A binder for this site had to cover a largely nonpolar helical surface while accommodating the charged groups around it. The target was TsaB from a Trueperaceae bacterium, the dimerization subunit of the tRNA threonylcarbamoyltransferase complex. Its site combined alanines and glycines, which offer little side chain to grip, with leucines, a methionine, arginines and acidic residues. All structures and outcomes here came from computation, not measurement.

Target sequence: MTSDPSPWYLGLDTATPWLALALWSPAGADGATDVVHRHAIDLGRDLAGALMGELDAFVRAHDVAPEALRAIGVGVGPGSFTGIRIGIAAALGLGRGLGVAVAGAGTLEALALAGLDDGEVGWSAIDARRGAVYAGRFRRIGDDIDVLEEGRRRPRAEVPPGARLVEGIAPDAFHAARAARAGAPLLPRYG

Starting binder, 65 residues: MKIRFRDLSEEKQKRIVDEFRNMVKEIDGNDDPEEFKKIVKSLLDKPFEKGKSLSGYLFKVAESL

Modelled complex:
């Protein structure tokens, strides 16, 4: 009896100036190893124009056929309104073209996954201008992120000075890839 | 084999924009036709090779209209 081919899950997050991508093939019951590939690039204003080229290159570099994707996860913010919509539009278009489901994943949680160590508690923040941030407080347990304080737009001063703070780095799109496998609902959090 | 959104007829361009707007509108309830035109143009207007790339699958949705 032959096993089914390994599944792949695609994650993307465009809510920050970074294009964050992940490809994930979970370990199977047959002892197949867990494989995660990550790519992030600070694209700033050229995000929409570069997204599909970077995504094509990423899947090609890791020899993942588009037809091997089982689901797509996309960052839903909070963050850049235009950036979030670009990512959601791309994910929904790809989901339609490939015949796979699209799931949503929180961008502050993806930052927590990028910056917090296992067992660590800290804040994730994205600049919201005029002295404000989009910020929440999280605990990392393995690859899981527990929400201790919900992400919302708040004054920067509400983040305690000296607190563990994840800000200014790319979100980890593996968080979105995990949401894809889990079948999480796509619910935008523009901010 | 490279194809761009700008090379399509105006009628086809509008139909594609409308399809993407409908997909996103069903998710977030927001409707901004000018914003979605810019988004679709940016996603589809870069040259890409027809075939089994992810861009090809995104553009394949556009060609089905």
């Amino acid at each position: 009896m032959t096993s089914d081919p390994s599944p792949w899950y695609l994650g993307l997050d465009t809510a920050t100036p970074w294009l964050a991508l992940a490809l994930w093939s979970p370990a199977g019951a047959d002892g197949a190893t867990d494989v995660v590939h990550r790519h992030a690039i600070d694209l700033g204003r050229d995000l929409a124009g570069a997204l599909m080229g970077e995504l094509d290159a990423f899947v090609r570099a890791h020899d993942v056929a588009p037809e091997a994707l089982r689901a797509i996860g996309v960052g839903v913010g909070p963050g850049s309104f235009t950036g979030i919509r670009i990512g959601i539009a791309a994910a929904l278009g790809l989901g339609r073209g490939l015949g796979v489901a699209v799931a949503g994943a929180g961008t502050l949680e993806a930052l927590a996954l990028a910056g917090l160590d296992d067992g660590e508690v800290g804040w994730s923040a994205i600049d919201a201008r005029r002295g404000a941030v989009y910020a929440g407080r999280f605990r990392r347990i393995g690859d899981d992120i527990d929400v201790l304080e919900e992400g919302r737009r708040r004054p920067r001063a509400e983040v305690p000075p000296g607190a563990r703070l994840v800000e200014g780095i790319a979100p980890d799109a593996f968080h979105a890839a995990r949401a894809a496998r889990a079948g999480a609902p796509l619910l935008p959090r523009y901010g | 084999m490279k194809i761009r959104f700008r090379d399509l007829s105006e009628e086809k361009q509008k139909r594609i924009v409308d399809e993407f707007r409908n997909m996103v509108k069903e998710i977030d309830g927001n409707d901004d036709p000018e914003e979605f035109k810019k988004i679709v143009k940016s996603l589809l207007d870069k040259p890409f090779e027809k075939g089994k790339s992810l861009s090809g699958y995104l553009f394949k949705v556009a060609e089905s209209l």

Each design was built on the baseline, the best binder up to that point, and compared with it.

The first mutation was L58A, in the binder's third helix, where leucine had rested against target M52 and G93. Taken alone, this variant was predicted to bind less tightly than the baseline. Alanine touched only target L94, probably being too short to fill the space over the glycine. The leucine stayed.

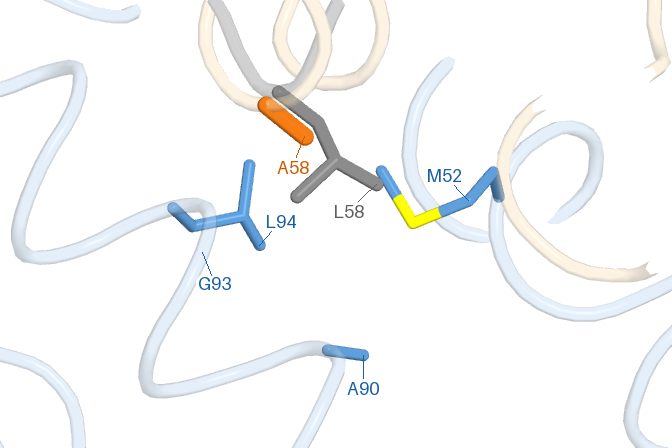
L58A is shown with target M52, A90, G93 and L94, with the old side chain in gray, the new one in orange and target residues in blue. Each close-up shows one of several predicted models, with close polar atoms joined by dashes; only those that persist from model to model count as bonds in the text.

In E19L+D28Y+L54V, binder E19 had formed a salt bridge with target R96. D28 had paired with target R85 and hydrogen-bonded to Y190, while L54 had sat among target L55, V59, P66 and L94. The predicted effect on binding was neutral, and the baseline stood. Both salt bridges disappeared, but Y28 reached target I84 and I88 and the backbone of V76, and binder D31 took over the pairing with R85. V54 kept the leucine's partners. Gains and losses may have cancelled.

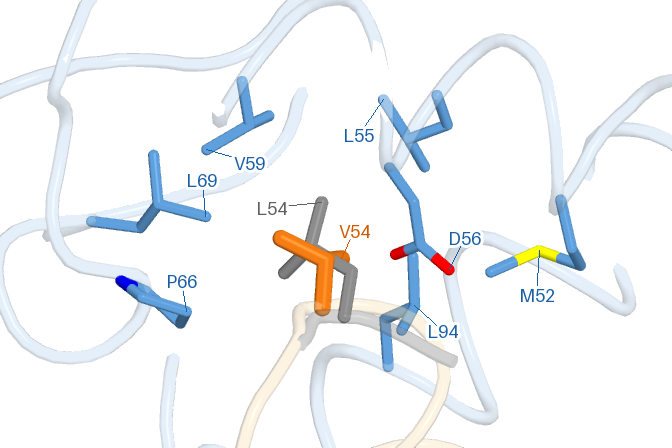
L54V is shown with target L55, D56, V59, P66 and L94.

I39W replaced a second-helix isoleucine that lay against target R85 and I86. Our model estimated that it diminished binding, so it was dropped. Tryptophan added target T82, but binder L43 lost touch with target A89. The large ring may have shifted the fit of the helix.

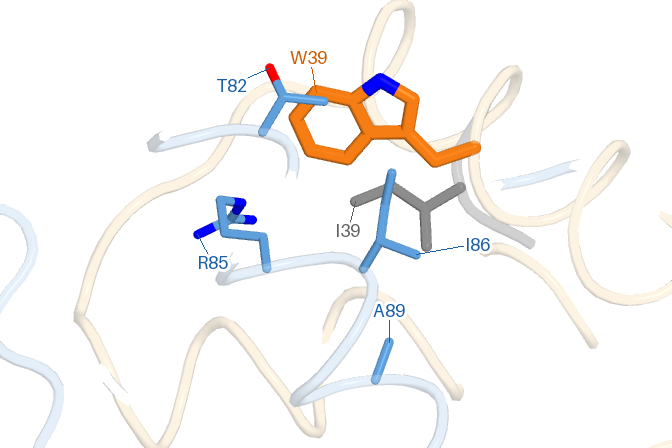
I39W is shown with target T82, R85, I86 and A89.

I39V+L43M+L58D changed that isoleucine again, along with L43, which covered target A89 and A90, and L58, over target M52 and G93. This variant was expected to bind far less tightly and was discarded. The model could not place it reliably, leaving no contacts to interpret. A carboxylate facing nonpolar surface was a plausible cause, although the three mutations were not separated.

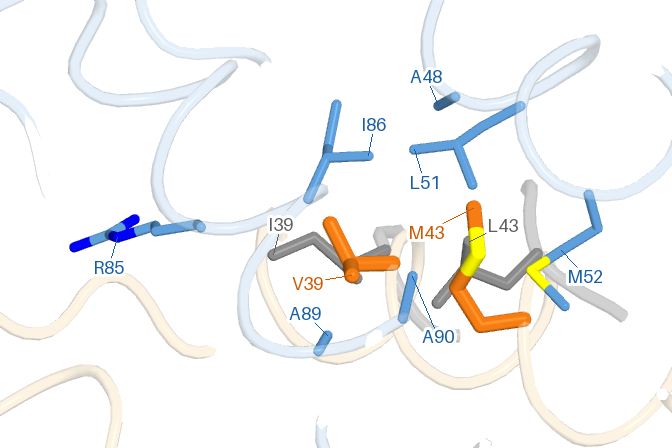
L43M and I39V are shown with target L51, R85, I86, A89 and A90.

L58Y put an aromatic ring where leucine had met target M52 and G93. The computed verdict on binding was unfavorable, and leucine was retained. Tyrosine kept both partners and added target A90 and L94, yet binder I39 lost target R85 and binder D28 lost target P188. A rigid ring with a polar tip probably fitted this space poorly despite touching more of it.

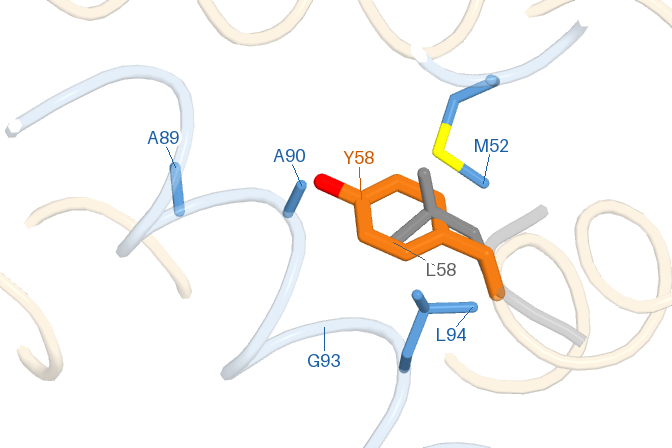
L58Y is shown with target M52, A89, A90, G93 and L94.

In F20R+S53G+V61Y, the first-helix F20 had covered target A89 and G93. Loop residue S53 had only grazed target D56, R60 and P66, and third-helix V61 had touched target G93 and R96. Our model estimated weaker binding, and the baseline held. Y61 kept the valine's partners and G53 remained peripheral, but R20 scarcely reached A89 and G93. Losing the ring's nonpolar cover could have accounted for the drop, though other mutations came with it.

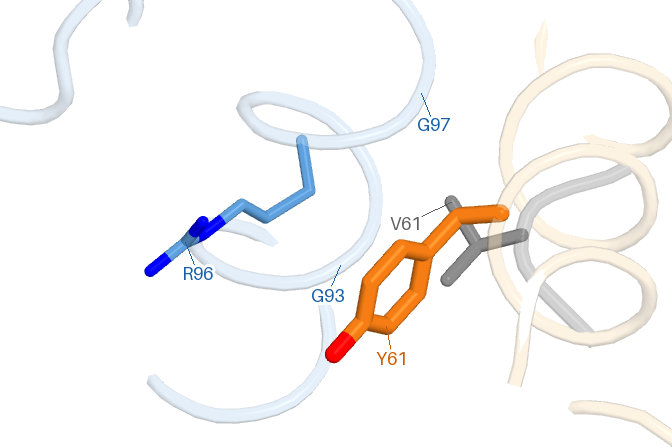
V61Y is shown with target G93, R96 and G97.

L58E placed an acid at the leucine's spot over target M52 and G93. This variant was predicted to bind far less tightly and was not kept. Glutamate touched target M52, A90, G93 and L94, none of which could balance its charge. The likely cost was stripping water from a carboxylate without offering it a partner.

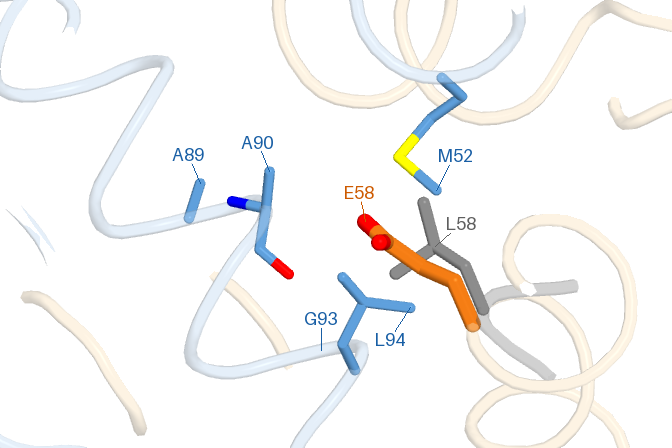
L58E is shown with target M52, A89, A90, G93 and L94.

F20S exchanged the ring over target A89 and G93 for a small polar group. The predicted effect on binding was strongly unfavorable, so phenylalanine stayed. Serine made no lasting contact, and binder L43 also lost target A89. With such small residues on the target side, the binder apparently had to supply the nonpolar bulk.

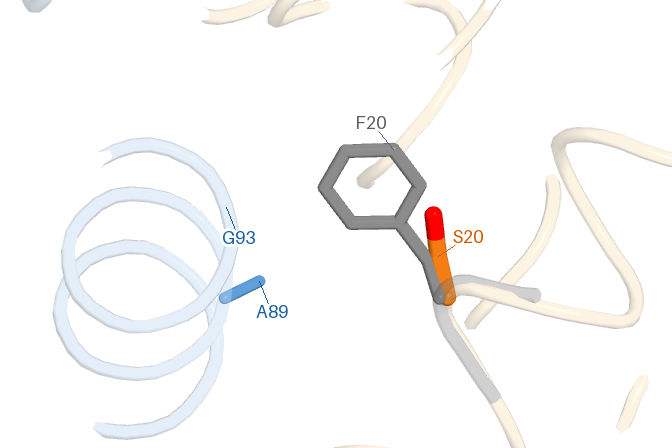
F20S is shown with target A89 and G93.

D28T+S53T+L54I altered the aspartate that bonded to target R85 and Y190, the serine near target D56, R60 and P66, and the leucine among target L55, V59, P66 and L94. Our model estimated that it boosted binding, and it became the baseline. T28 lay against R85 and made a backbone hydrogen bond with Y190, while T53 stayed marginal. I54 kept the leucine's partners and also pressed against target D56. Elsewhere, binder I27 gained target I88, while binder F36 lost target R85. Closer packing may have outweighed the lost salt bridge, but no single mutation could be credited.

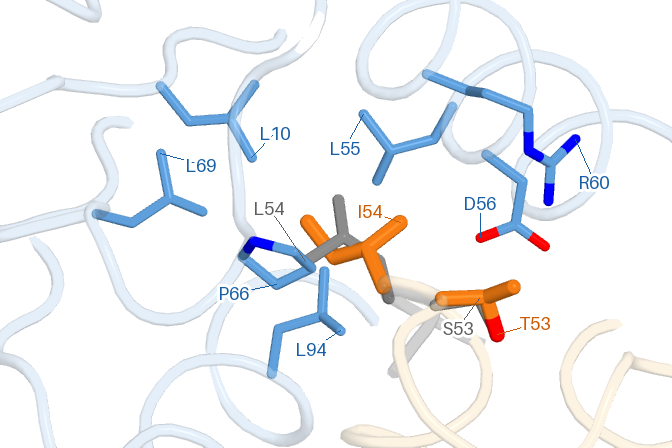
L54I and S53T are shown with target L55, D56, R60, P66 and L94.

S55E changed a third-helix serine that touched target M52 and hydrogen-bonded to target D56 through both backbone and side chain. The variant was expected to bind less tightly than the new baseline and was set aside. Glutamate still reached M52, but the hydrogen bonds vanished and its charge sat close to D56. Repulsion between the two acids probably added to the loss.

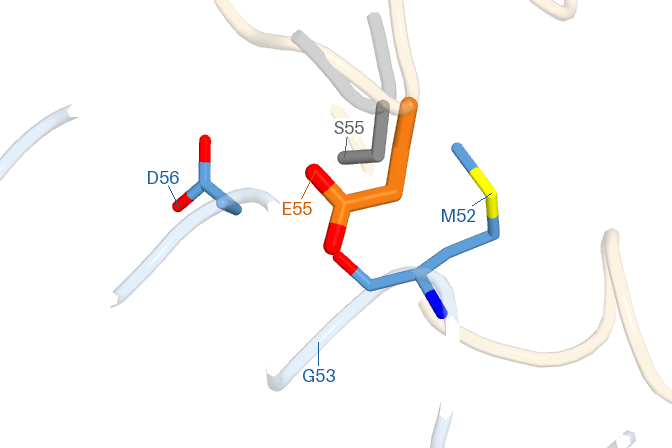
S55E is shown with target M52, G53 and D56.

In V17I+L43V+I54F, binder V17 had no lasting target contact, L43 had covered target A89 and A90, and I54 had occupied the patch around target L55, V59, P66 and L94. The computed effect on binding was strongly unfavorable, leaving the baseline unchanged. I17 stayed off the interface, V43 lost A89, and F54 extended to target L69 and L98. Too little reach at 43, too much bulk at 54, or both could have been responsible.

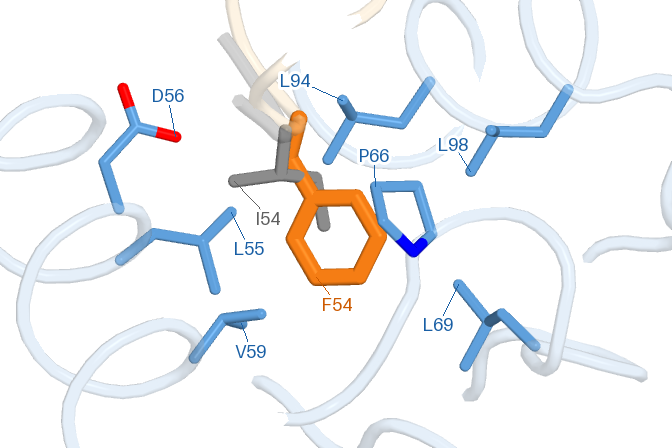
I54F is shown with target L55, D56, V59, P66, L69, L94 and L98.

M23L+L58K+V61E replaced the methionine on target L92, the leucine on target M52, G93 and L94, and the valine beside target R96. Our model estimated that it greatly diminished binding, and it was abandoned. No trustworthy arrangement of the complex emerged. Lysine at 58 was a reasonable suspect, given the earlier results with acids there, but it was not tested alone.

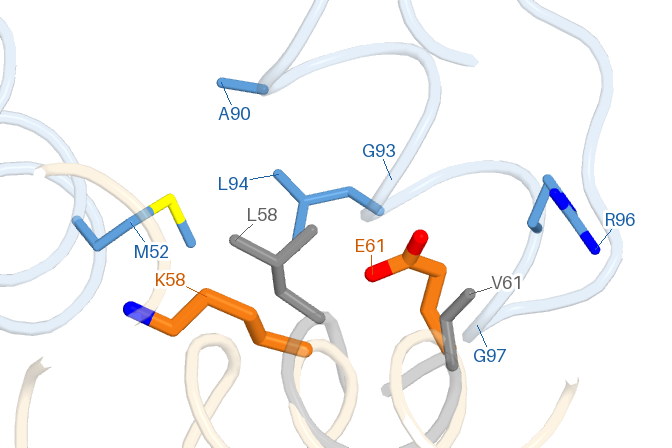
L58K and V61E are shown with target M52, G93, L94, R96 and G97.

In S42Y+L43F+Y57L, binder S42 had touched target A48, and L43 had touched target A89 and A90. Third-helix Y57 had spanned target P66, E67, G97 and L98 and hydrogen-bonded to E67. This variant was predicted to bind far less tightly and was not carried forward. Y42 added target G49 and F43 added target L51 and I86, whereas L57 retained only P66 and L98. Crowding by the two new rings or lost coverage at 57 may have been to blame.

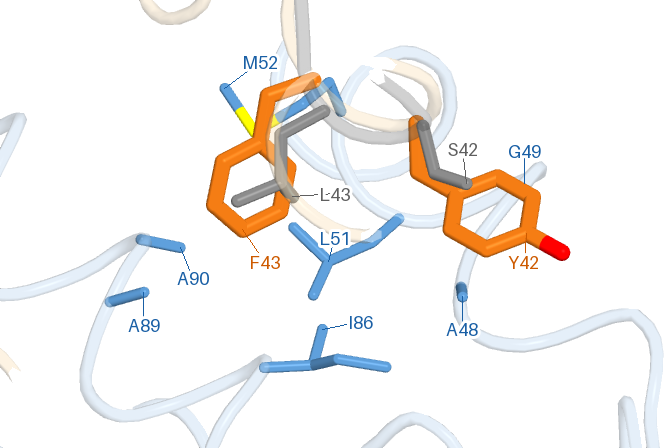
L43F and S42Y are shown with target A48, G49, L51, I86, A89 and A90.

V24G+I39A+E49F changed the first-helix valine on target I88 and A89, the isoleucine on target R85 and I86, and a loop glutamate with no lasting target contact. The prediction for binding was unfavorable, and the baseline remained. G24 only brushed the target, A39 kept just I86, and F49 found no partner. Binder E35 also lost its salt bridge with target R85. The shorter side chains probably left gaps, and glycine may have loosened its helix.

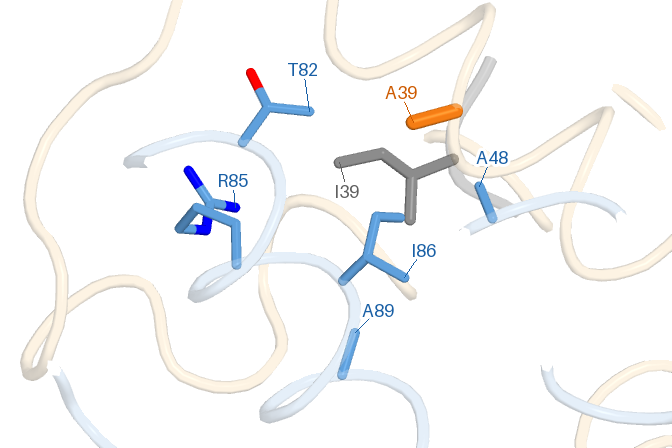
I39A is shown with target T82, R85, I86 and A89.

F36M changed a second-helix phenylalanine that made no steady target contact in this baseline. Our model estimated that it improved binding, and it was carried forward. Methionine lay against target R85, binder E35 gained contact with target T82, and binder F20 regained target A89, although binder D31 lost R85. The flexible chain probably followed the nonpolar stem of the arginine better than the ring had.

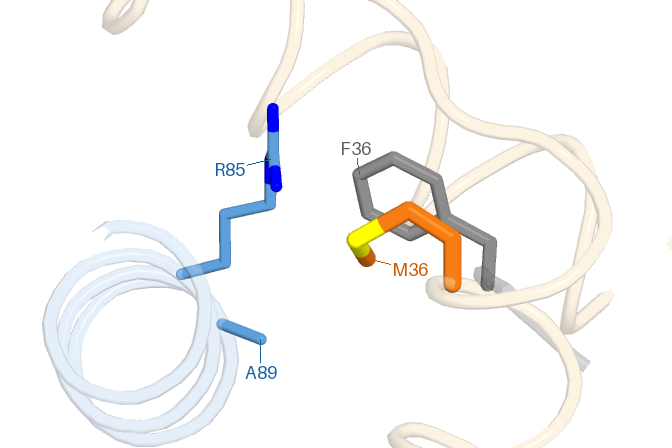
F36M is shown with target R85 and A89.

In N30S+D45S+Y57F, loop residue N30 had grazed target R85, loop residue D45 had no lasting contact, and Y57 had donated a hydrogen bond to target E67. The variant was expected to bind about as tightly as the baseline, which stayed in place. S30 hydrogen-bonded to R85, and S45 brushed target G49. F57 lost the bond to E67 but still covered target P66, E67, G97 and L98. The ring thus seemed more important than its hydroxyl, unless the new bond at 30 masked a loss.

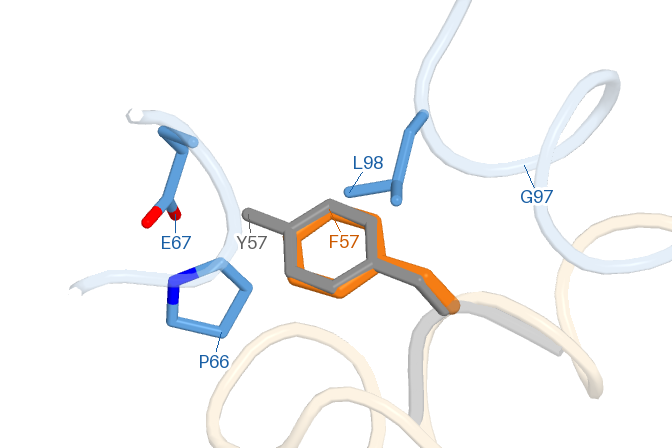
Y57F is shown with target P66, E67, G97 and L98.

M23K+I39L+K60Y replaced the methionine on target L92, the isoleucine on target R85 and I86, and a third-helix lysine that just reached target G97. The computed effect on binding was strongly unfavorable, and the mutations were dropped. K23 and L39 kept the old partners and Y60 settled against G97, but binder E35 lost target T82 and binder S42 lost target A48. These modest changes did not explain so large a drop, though a charge beside L92 may have contributed.

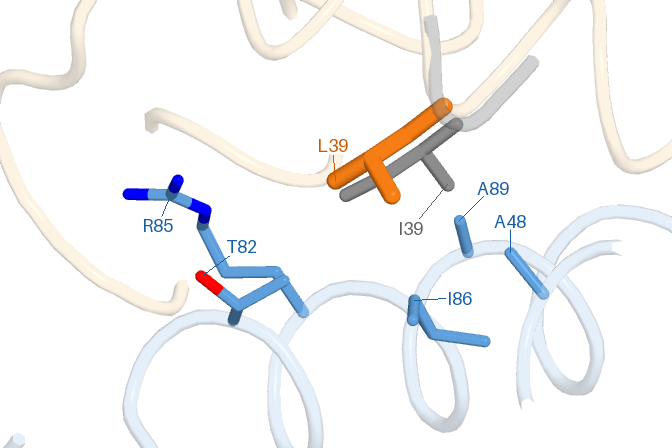
I39L is shown with target T82, R85, I86 and A89.

The best design overall carried D28T+F36M+S53T+L54I. It had a confidently modelled interface and was predicted to bind far better than the starting binder.

Final sequence: MKIRFRDLSEEKQKRIVDEFRNMVKEITGNDDPEEMKKIVKSLLDKPFEKGKTISGYLFKVAESL

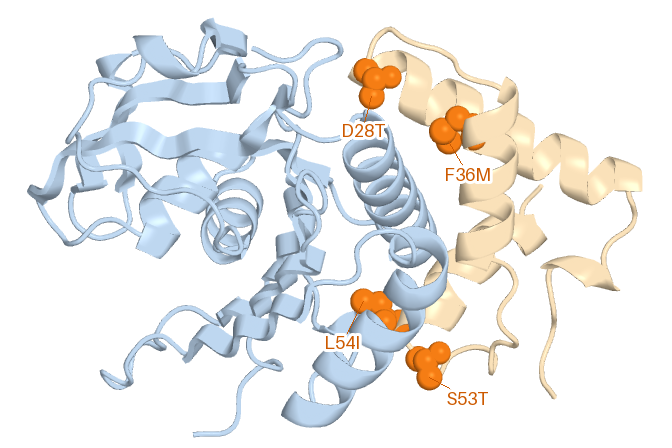
The whole final complex is shown with the target in pale blue, the binder in pale orange and the side chains that differ from the start as orange spheres.

The predictions favored closely fitted nonpolar side chains along the target helix running from R85 to G97. Single mutations gave the clearest support to binder F20 over target A89 and G93, L58 against target M52, G93 and L94, and I39 and the flexible M36 beside target R85. They also favored the small hydrogen-bond donor S55 next to target D56. Combined mutations suggested, less firmly, keeping M23, V24 and L43, an aliphatic residue at 54 and an aromatic ring at 57. The salt bridge from binder position 28 appeared dispensable. The changes to avoid were charge at 58, an acid facing target D56, loss of the ring at 20, and a large ring at 39 or 58, where reaching more target residues came with weaker predicted binding.